The target is a GST N-terminal domain-containing protein from the Terrabacteria group.

Target sequence: MEKQIKLYSNTGCSKCAMLKKWMAMKQIPYEELNISENEEARQNLLAKGYRQLPQIEIDGEIIEFEEYNDILKYV

Starting nanobody, numbered sequentially along the chain: EVQLVESGGGVVQPGGSLRLSCAASGFILSNGDSYWYRQAAGIERELIAAIRRSGRTKYVDSVKGRFTISRDNSENTMYLQMNSLRAEDTGLYYCATMRVGDTGIIDEYWGQGTLVTVSS

Predicted complex (target, then binder):
Amino acid sequence: MEKQIKLYSNTGCSKCAMLKKWMAMKQIPYEELNISENEEARQNLLAKGYRQLPQIEIDGEIIEFEEYNDILKYV
Amino acid sequence: EVQLVESGGGVVQPGGSLRLSCAASGFILSNGDSYWYRQAAGIERELIAAIRRSGRTKYVDSVKGRFTISRDNSENTMYLQMNSLRAEDTGLYYCATMRVGDTGIIDEYWGQGTLVTVSS
């Protein structure tokens, strides 16, 4: 099965835009969940205690990364 | 310090109208996304209307055509015009605002709520 990669973002978030550009350059497909447009995504993120964007969820788990290349470990 | 203060709640008959206000201080509403939520007794708080930074609006189906969210940037105040009120609209109405800064930090602020009671 292909991994399900979800990217939590918001409109006007520069770090979100940078990550999306990097993901596209690496040809890593993902579903974007914009938390200002998707209430379920927003509530899920906040209920899990995350207060920072962007976040990446892979196969149901939000991963931690310090630099973008760390994400390659999961794909 | 960010504060959101709701006002305009009250008791109204079915079919009536109310306008709720959400006055903000310490935060410019046009810099974030703003929301109206309501909470009926025994039910989780639900989003009913949103106004984005751009001014675009969104509504849940149960209030479309009856409620209008708006923002007056010169007064730093958001409104909810509620028309054709029904008994199921009874509840505590909250305004909320969310901003995500350039660093990605999510700031979320809530008012204390204003009560709307629709009863004959």

Nothing here is measured experimentally; all structures and binding effects are computational predictions.

Q: Is the target predicted to be bound less tightly after the nanobody mutation Y35H?

A: Yes, less tightly. Tyr35, in CDR1, rests against the target's Arg42. The smaller histidine ring may cover that long side chain less well, but the variant cannot be placed reliably on the target. The starting design remains the incumbent, the best design so far, from which the next variant is made.

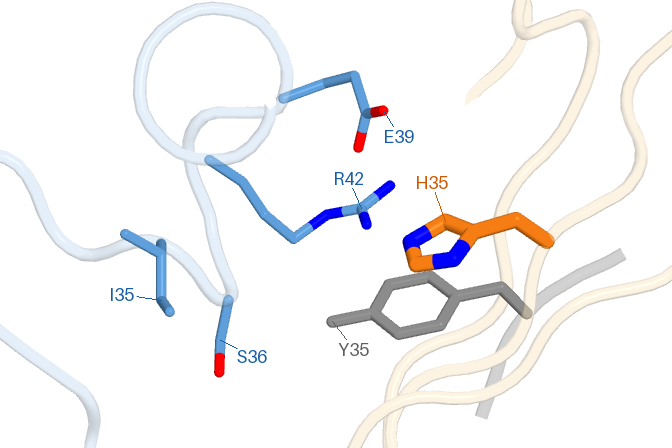
Y35H near target Ile35, Ser36, Glu39 and Arg42, with the old side chain gray, the new one orange and target residues blue. Throughout, dashed lines are the polar contacts of just the one model drawn; only those that persist from model to model count as bonds in the text.

Q: Does G104A make this a better or a worse predicted binder?

A: A worse binder. Gly104, in CDR3, forms a backbone-to-backbone hydrogen bond with the target's Leu53. With alanine, no dependable binding arrangement emerges. One inference is that so close an approach leaves no room for even a methyl group.

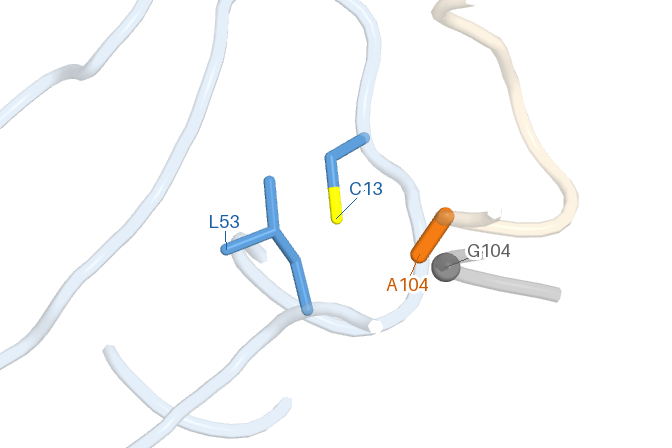
G104A beside target Cys13 and Leu53.

Q: Is modelled binding increased, decreased or unchanged by Y35T?

A: Decreased. Threonine keeps a hydroxyl at this CDR1 position but lacks the reach and flat ring that tyrosine offers the target's Arg42. The variant's contacts are uncertain, though the result suggests that a hydroxyl alone is not enough.

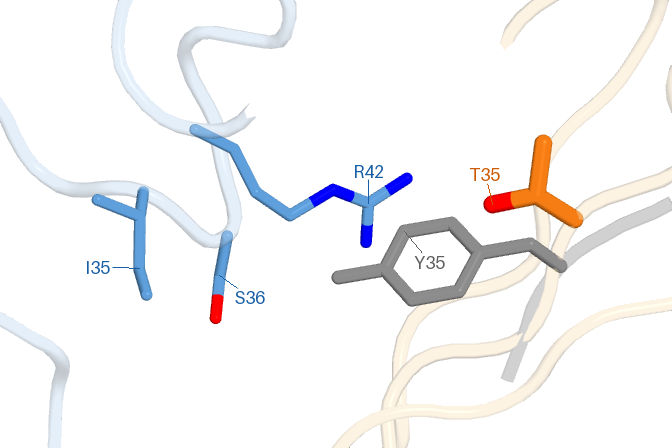
Y35T with target Ile35, Ser36 and Arg42.

Q: Could you say whether M98E is predicted to be a favourable change for binding?

A: No, unfavourable. Met98, in CDR3, lies against the target's Ile35 and Arg42. Glutamate might seem a natural partner for arginine, but it would also bring a charge up against nonpolar isoleucine. That cost is a plausible explanation, although the variant yields no trustworthy complex to inspect.

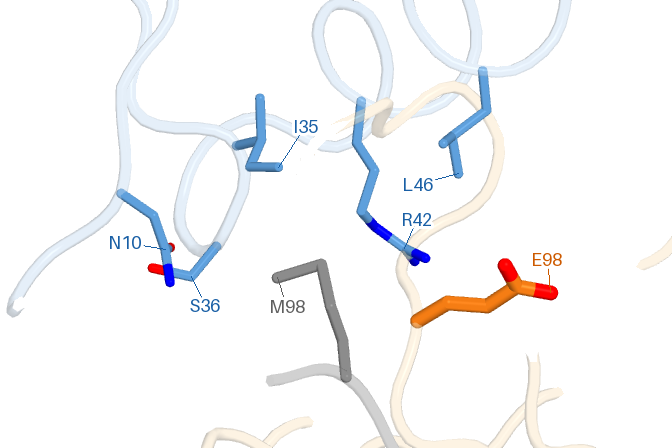
M98E overlaid on the earlier design's pose, with target Asn10, Ile35, Ser36, Arg42 and Leu46.

Q: Is the computed effect of I106L on affinity positive, negative or null?

A: Negative. Ile106, in CDR3, nestles among the target's Leu46, Arg51 and Leu53, and its backbone hydrogen-bonds to that of Arg51. Where leucine would sit is unresolved. It has the same size but branches farther from the backbone, so shape probably matters here as well as hydrophobicity.

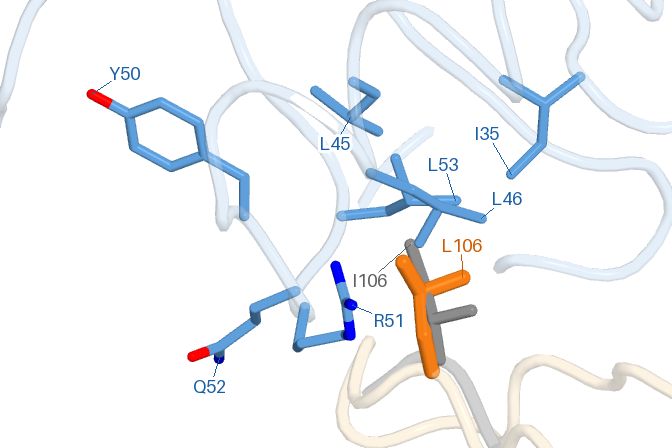
I106L among target Ile35, Leu45, Leu46 and Tyr50 through Leu53.

Q: Should we expect the target to be bound less tightly after G104E?

A: Yes, less tightly. A long, charged side chain replaces glycine where CDR3 pairs with the backbone of the target's Leu53, and the binder's placement becomes uncertain. As with alanine, crowding or the loss of glycine's backbone freedom could be responsible.

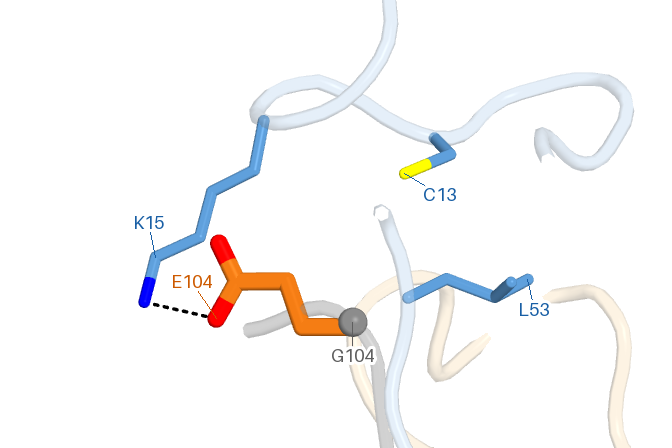
G104E near target Cys13, Lys15 and Leu53.

Q: Would you assess I106T as giving a better or a worse binder?

A: A worse binder, by prediction. Threonine branches like isoleucine, but it is shorter and polar. It is probably a poor match for the target's Leu46 and Leu53, which the binder's Ile106 contacts, though the modelled complex is too uncertain to confirm this.

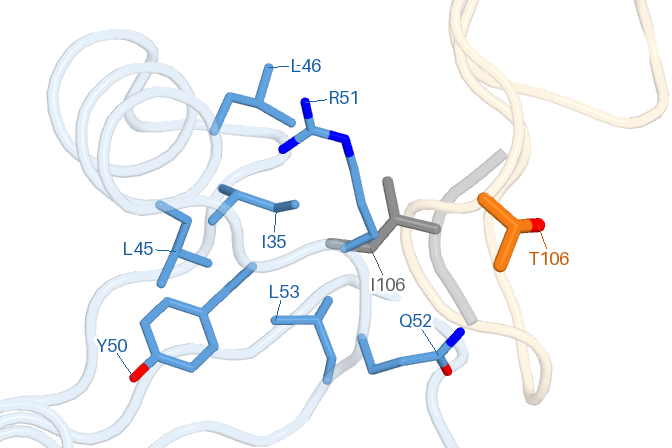
I106T among target Ile35, Leu45, Leu46 and Tyr50 through Leu53.

Q: How would you classify predicted binding after R53L: increased, decreased or unchanged?

A: Essentially unchanged. The binder's Arg53, in CDR2, only grazes the target's Thr11 and Gly12, and leucine makes no consistent contact. Little seems to depend on this peripheral side chain. The starting design stays the incumbent.

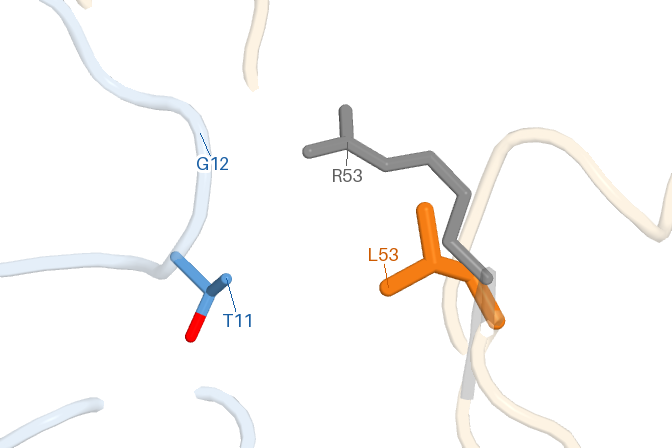
R53L beside target Thr11 and Gly12.

Q: Is I105Q a favourable change for modelled binding?

A: Yes, favourable. This CDR3 residue just brushes the target's Arg51 and Gln52, both before and after, so the contacts do not explain the gain. A polar amide may simply suit these surroundings better. I105Q is carried forward in the new incumbent.

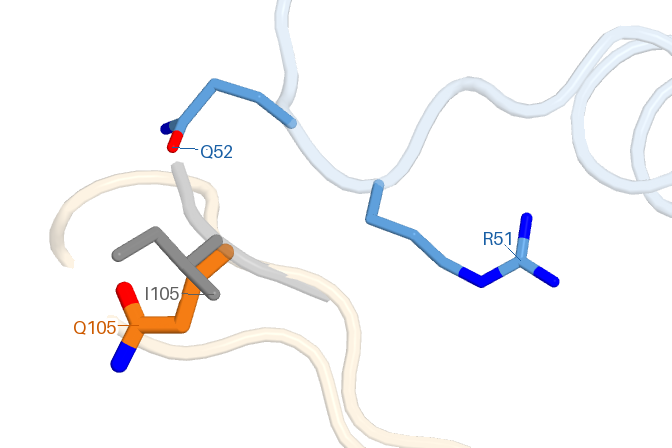
I105Q beside target Arg51 and Gln52.

Q: Is the joint effect of D102H, T103E and I106L on predicted affinity positive, negative or null?

A: Negative. All three lie in CDR3. Asp102 pairs its backbone with that of the target's Ser14; His102 loses this pairing, although it still hydrogen-bonds to Ser14 and leans against it. Glu103 retains the backbone hydrogen bond to target Gln52.

Leu106 keeps the incumbent's contacts with target Ile35, Arg51 and Leu53 but loses Leu46. That fits the earlier setback with I106L, yet the other mutations may share the blame. None is kept.

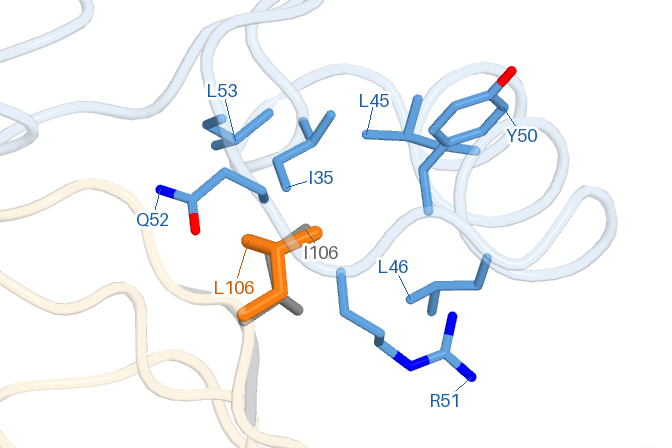
I106L with target Ile35, Leu45, Leu46 and Tyr50 through Leu53.

Q: Will the target be bound less tightly after R52Y, D102I and G104A together?

A: Yes, far less tightly in the prediction. In the incumbent, Arg52 of CDR2 hydrogen-bonds to the backbone of the target's Ser36 and Glu37, while Asp102 and Gly104 pair with the target backbone at Ser14 and Leu53. The variant has no convincing docked arrangement. G104A is unfavourable alone and is therefore a suspect, but the separate effects of the other two cannot be read from this result.

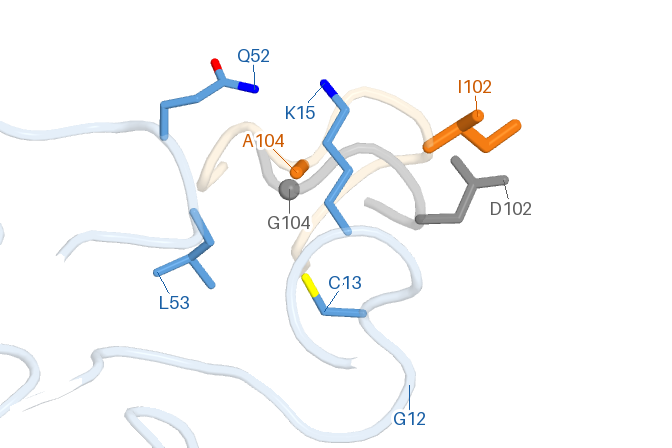
G104A and D102I near target Gly12, Cys13, Lys15, Gln52 and Leu53.

Q: Does D102Y turn the incumbent into a better or a worse predicted binder?

A: Neither; it stays comparable. Tyrosine preserves the backbone-to-backbone hydrogen bond with the target's Ser14. That bond needs no particular side chain, which may be why such a different residue is tolerated. The incumbent keeps Asp102.

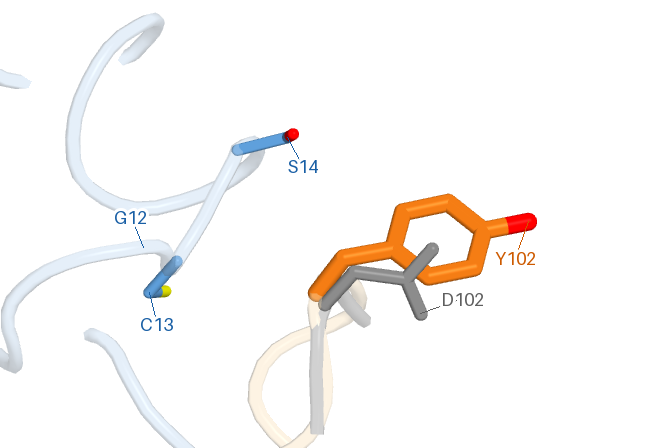
D102Y beside target Gly12, Cys13 and Ser14.

Q: Is computed binding increased, decreased or unchanged with I106V?

A: Decreased. Valine holds the backbone hydrogen bond to the target's Arg51 and still meets Arg51 and Leu53, but, one carbon smaller, it no longer reaches Ile35 or Leu46. The binder's Gly104 gains a backbone hydrogen bond to target Gln52, apparently too little to offset the lost nonpolar contact. Ile106 stays.

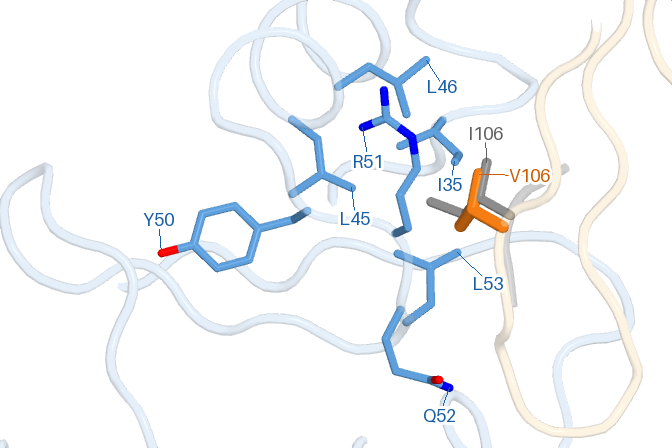
I106V among target Ile35, Leu45, Leu46 and Tyr50 through Leu53.

Q: Could you say whether G101S, T103S and E108H together are favourable for binding?

A: Yes, they are predicted to be favourable. Within CDR3, Ser101 lightly touches the target's Gly12 as well as Cys13, which glycine already skims, and Ser103 preserves the backbone hydrogen bond to target Gln52. Position 108 trades a salt bridge with target Arg42 for histidine packing against Leu46, a residue that the binder's Ile106 now lets go.

Elsewhere, the binder's Tyr37 settles against target Glu39, Met98 against target Ser36, and Asp102 adds a hydrogen bond to target Ser14. The benefit may come from this broader adjustment, and no single mutation can be credited. All three enter the incumbent.

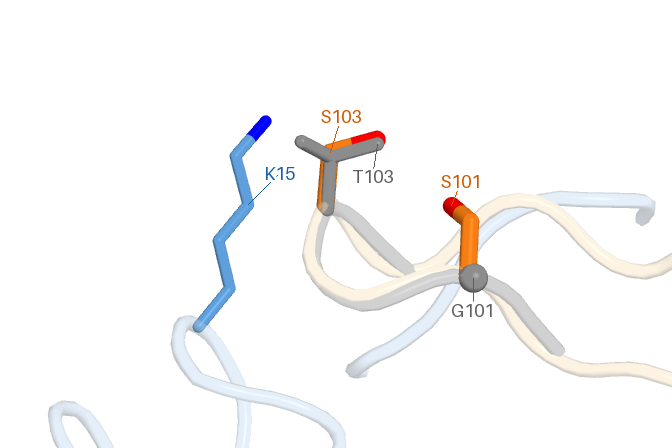
T103S and G101S with target Lys15.

Q: Is the effect of H108I on modelled affinity positive, negative or null?

A: Strongly negative. Isoleucine keeps the contact with the target's Leu46 and adds one with Arg51, which looks harmless locally. However, the binder's framework residue Tyr37 loses its hydrogen bonds to target Glu39 and Arg42, along with its packing against Glu39. These losses probably outweigh the local gain, and His108 remains.

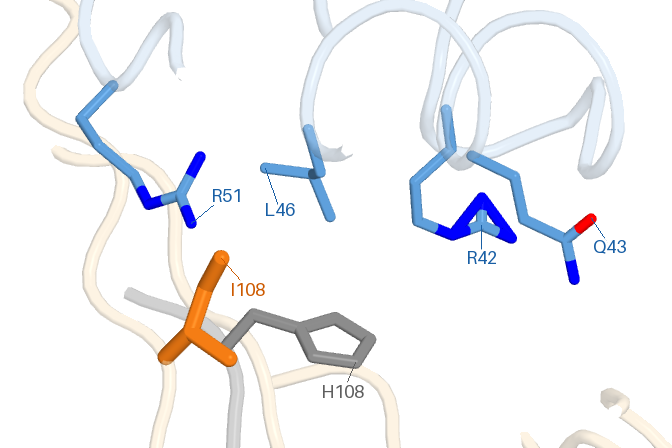
H108I near target Arg42, Gln43, Leu46 and Arg51.

Q: Is the target expected to be held less tightly after G104L?

A: Yes, much less tightly. The backbone of the binder's Gly104 now hydrogen-bonds to both Gln52 and Leu53 of the target. With leucine, no reliable complex forms in the model. Small, charged and bulky nonpolar replacements all fare badly, suggesting that this spot needs glycine's compactness or flexibility.

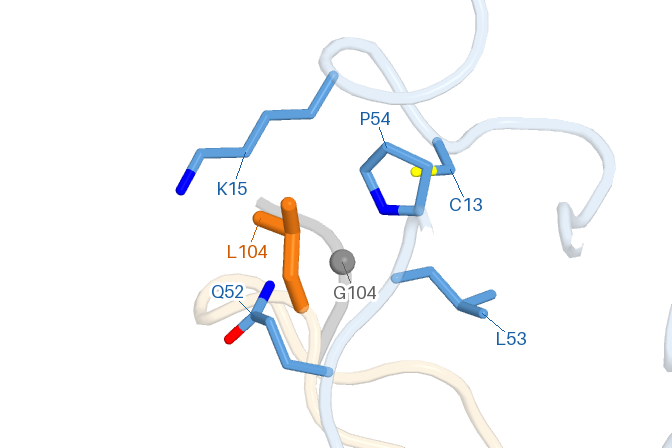
G104L overlaid on the earlier design's pose, with target Cys13, Lys15, Gln52, Leu53 and Pro54.

Q: Would you judge the M98D variant a better or a worse binder?

A: A far worse predicted binder. The incumbent's Met98 lies across the target's Ile35, Ser36 and Arg42. Aspartate is short and charged, and the variant's position on the target is unsettled. Together with M98E, this suggests that an acid cannot stand in for methionine's flexible, nonpolar surface, even with an arginine nearby.

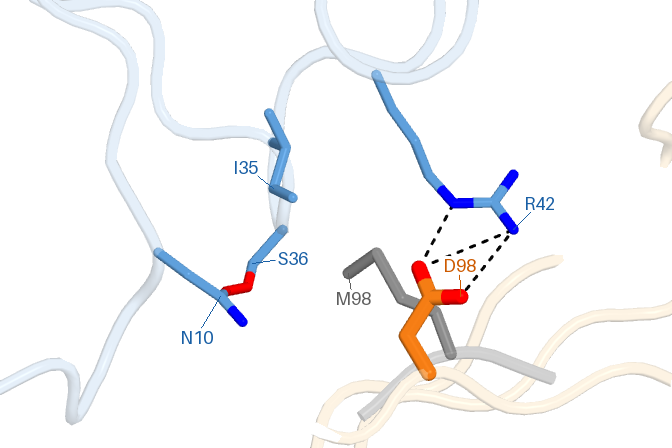
M98D near target Asn10, Ile35, Ser36 and Arg42.

Q: How would you classify predicted binding after R52Y alone: increased, decreased or unchanged?

A: Increased. In CDR2, Arg52 hydrogen-bonds to the backbone of the target's Ser36 and rests against Glu37. Tyrosine keeps the Glu37 contact and gives up the bond, while the binder's Tyr35 gains its own bond to the Ser36 backbone. The ring may let these neighbours fit more closely.

R52Y joins the incumbent. Its earlier appearance beside D102I and G104A shows that a poor combination need not condemn each of its mutations.

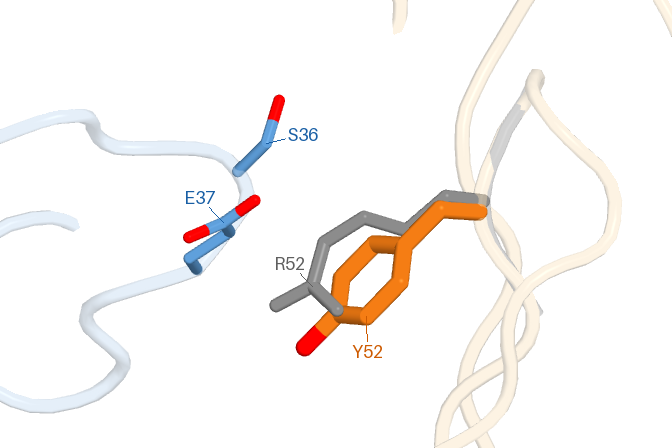
R52Y beside target Ser36 and Glu37.

Q: Are Y35L, D102L and G104H together a favourable change for computed binding?

A: No, highly unfavourable. The binder shifts on the target. Leu35 loses tyrosine's hold on target Ser36 and Arg42 and scarcely reaches Gln43, while Leu102 loses the bonds to target Ser14 and finds no lasting partner. His104 leaves target Gln52 and Leu53, instead hydrogen-bonding to Asn10 and the Gly12 backbone and lying against Gly12 and Cys13.

The binder's Asp33 swaps its bond to target Ser36 for a salt bridge with Arg42. Tyr52 picks up target Glu39 and Gln43, while Tyr37 loses Glu39. The new contacts apparently cannot replace the old network, though the three mutations' shares cannot be separated. The incumbent stands.

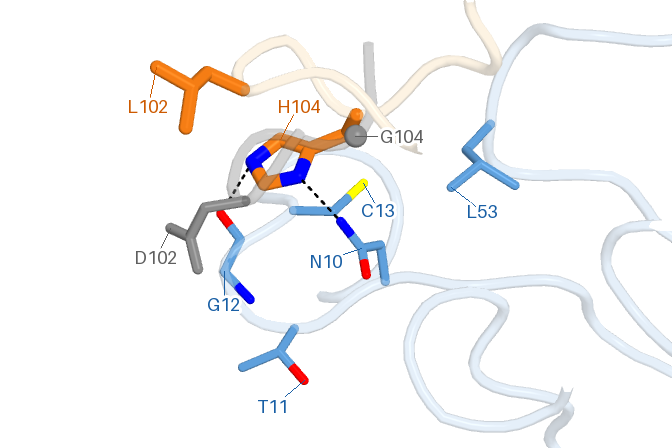
G104H and D102L, with the old binder overlaid on the new pose, near target Asn10 through Cys13 and Leu53.

The best design overall carries R52Y, G101S, T103S, I105Q and E108H. It has a confidently modelled interface and is predicted to bind far better than the start.

Final sequence: EVQLVESGGGVVQPGGSLRLSCAASGFILSNGDSYWYRQAAGIERELIAAIYRSGRTKYVDSVKGRFTISRDNSENTMYLQMNSLRAEDTGLYYCATMRVSDSGQIDHYWGQGTLVTVSS

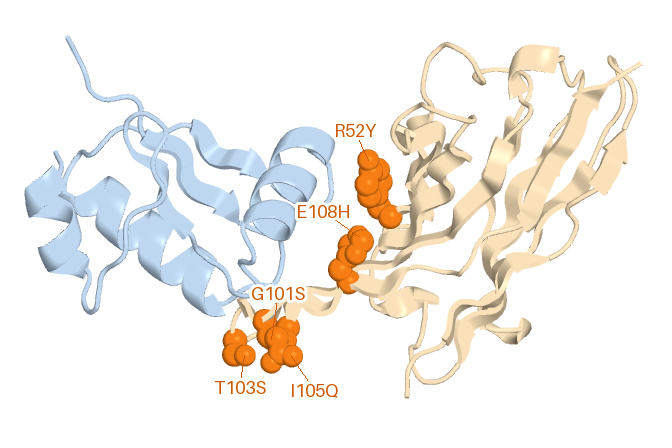
The whole final complex, with the target pale blue, the binder pale orange and side chains that differ from the start as orange spheres.

Against this target, the predictions favour a CDR3 whose backbone bonds to the target's Ser14, Arg51, Gln52 and Leu53. They prefer glycine at binder position 104, isoleucine at 106 against target Ile35 and Leu53, and methionine at 98 across target Ile35, Ser36 and Arg42. Polar Gln105 helps, and His108 against target Leu46 is favoured in company with Ser101 and Ser103.

Along the target's stretch from Ser36 to Gln43, they favour tyrosines at binder positions 35, 37 and 52, all supplying packing and the first two hydrogen bonds as well. The binder's Asp33, Leu47 and Arg56 add contacts there, although they, like Tyr37, are not varied. Binder positions 53 and 102 each tolerate a very different side chain.

The predictions argue against replacing Gly104, shrinking Tyr35, putting an acid at 98, shortening or rebranching Ile106, and placing isoleucine at 108, where an added contact comes with the loss of Tyr37's hydrogen bonds.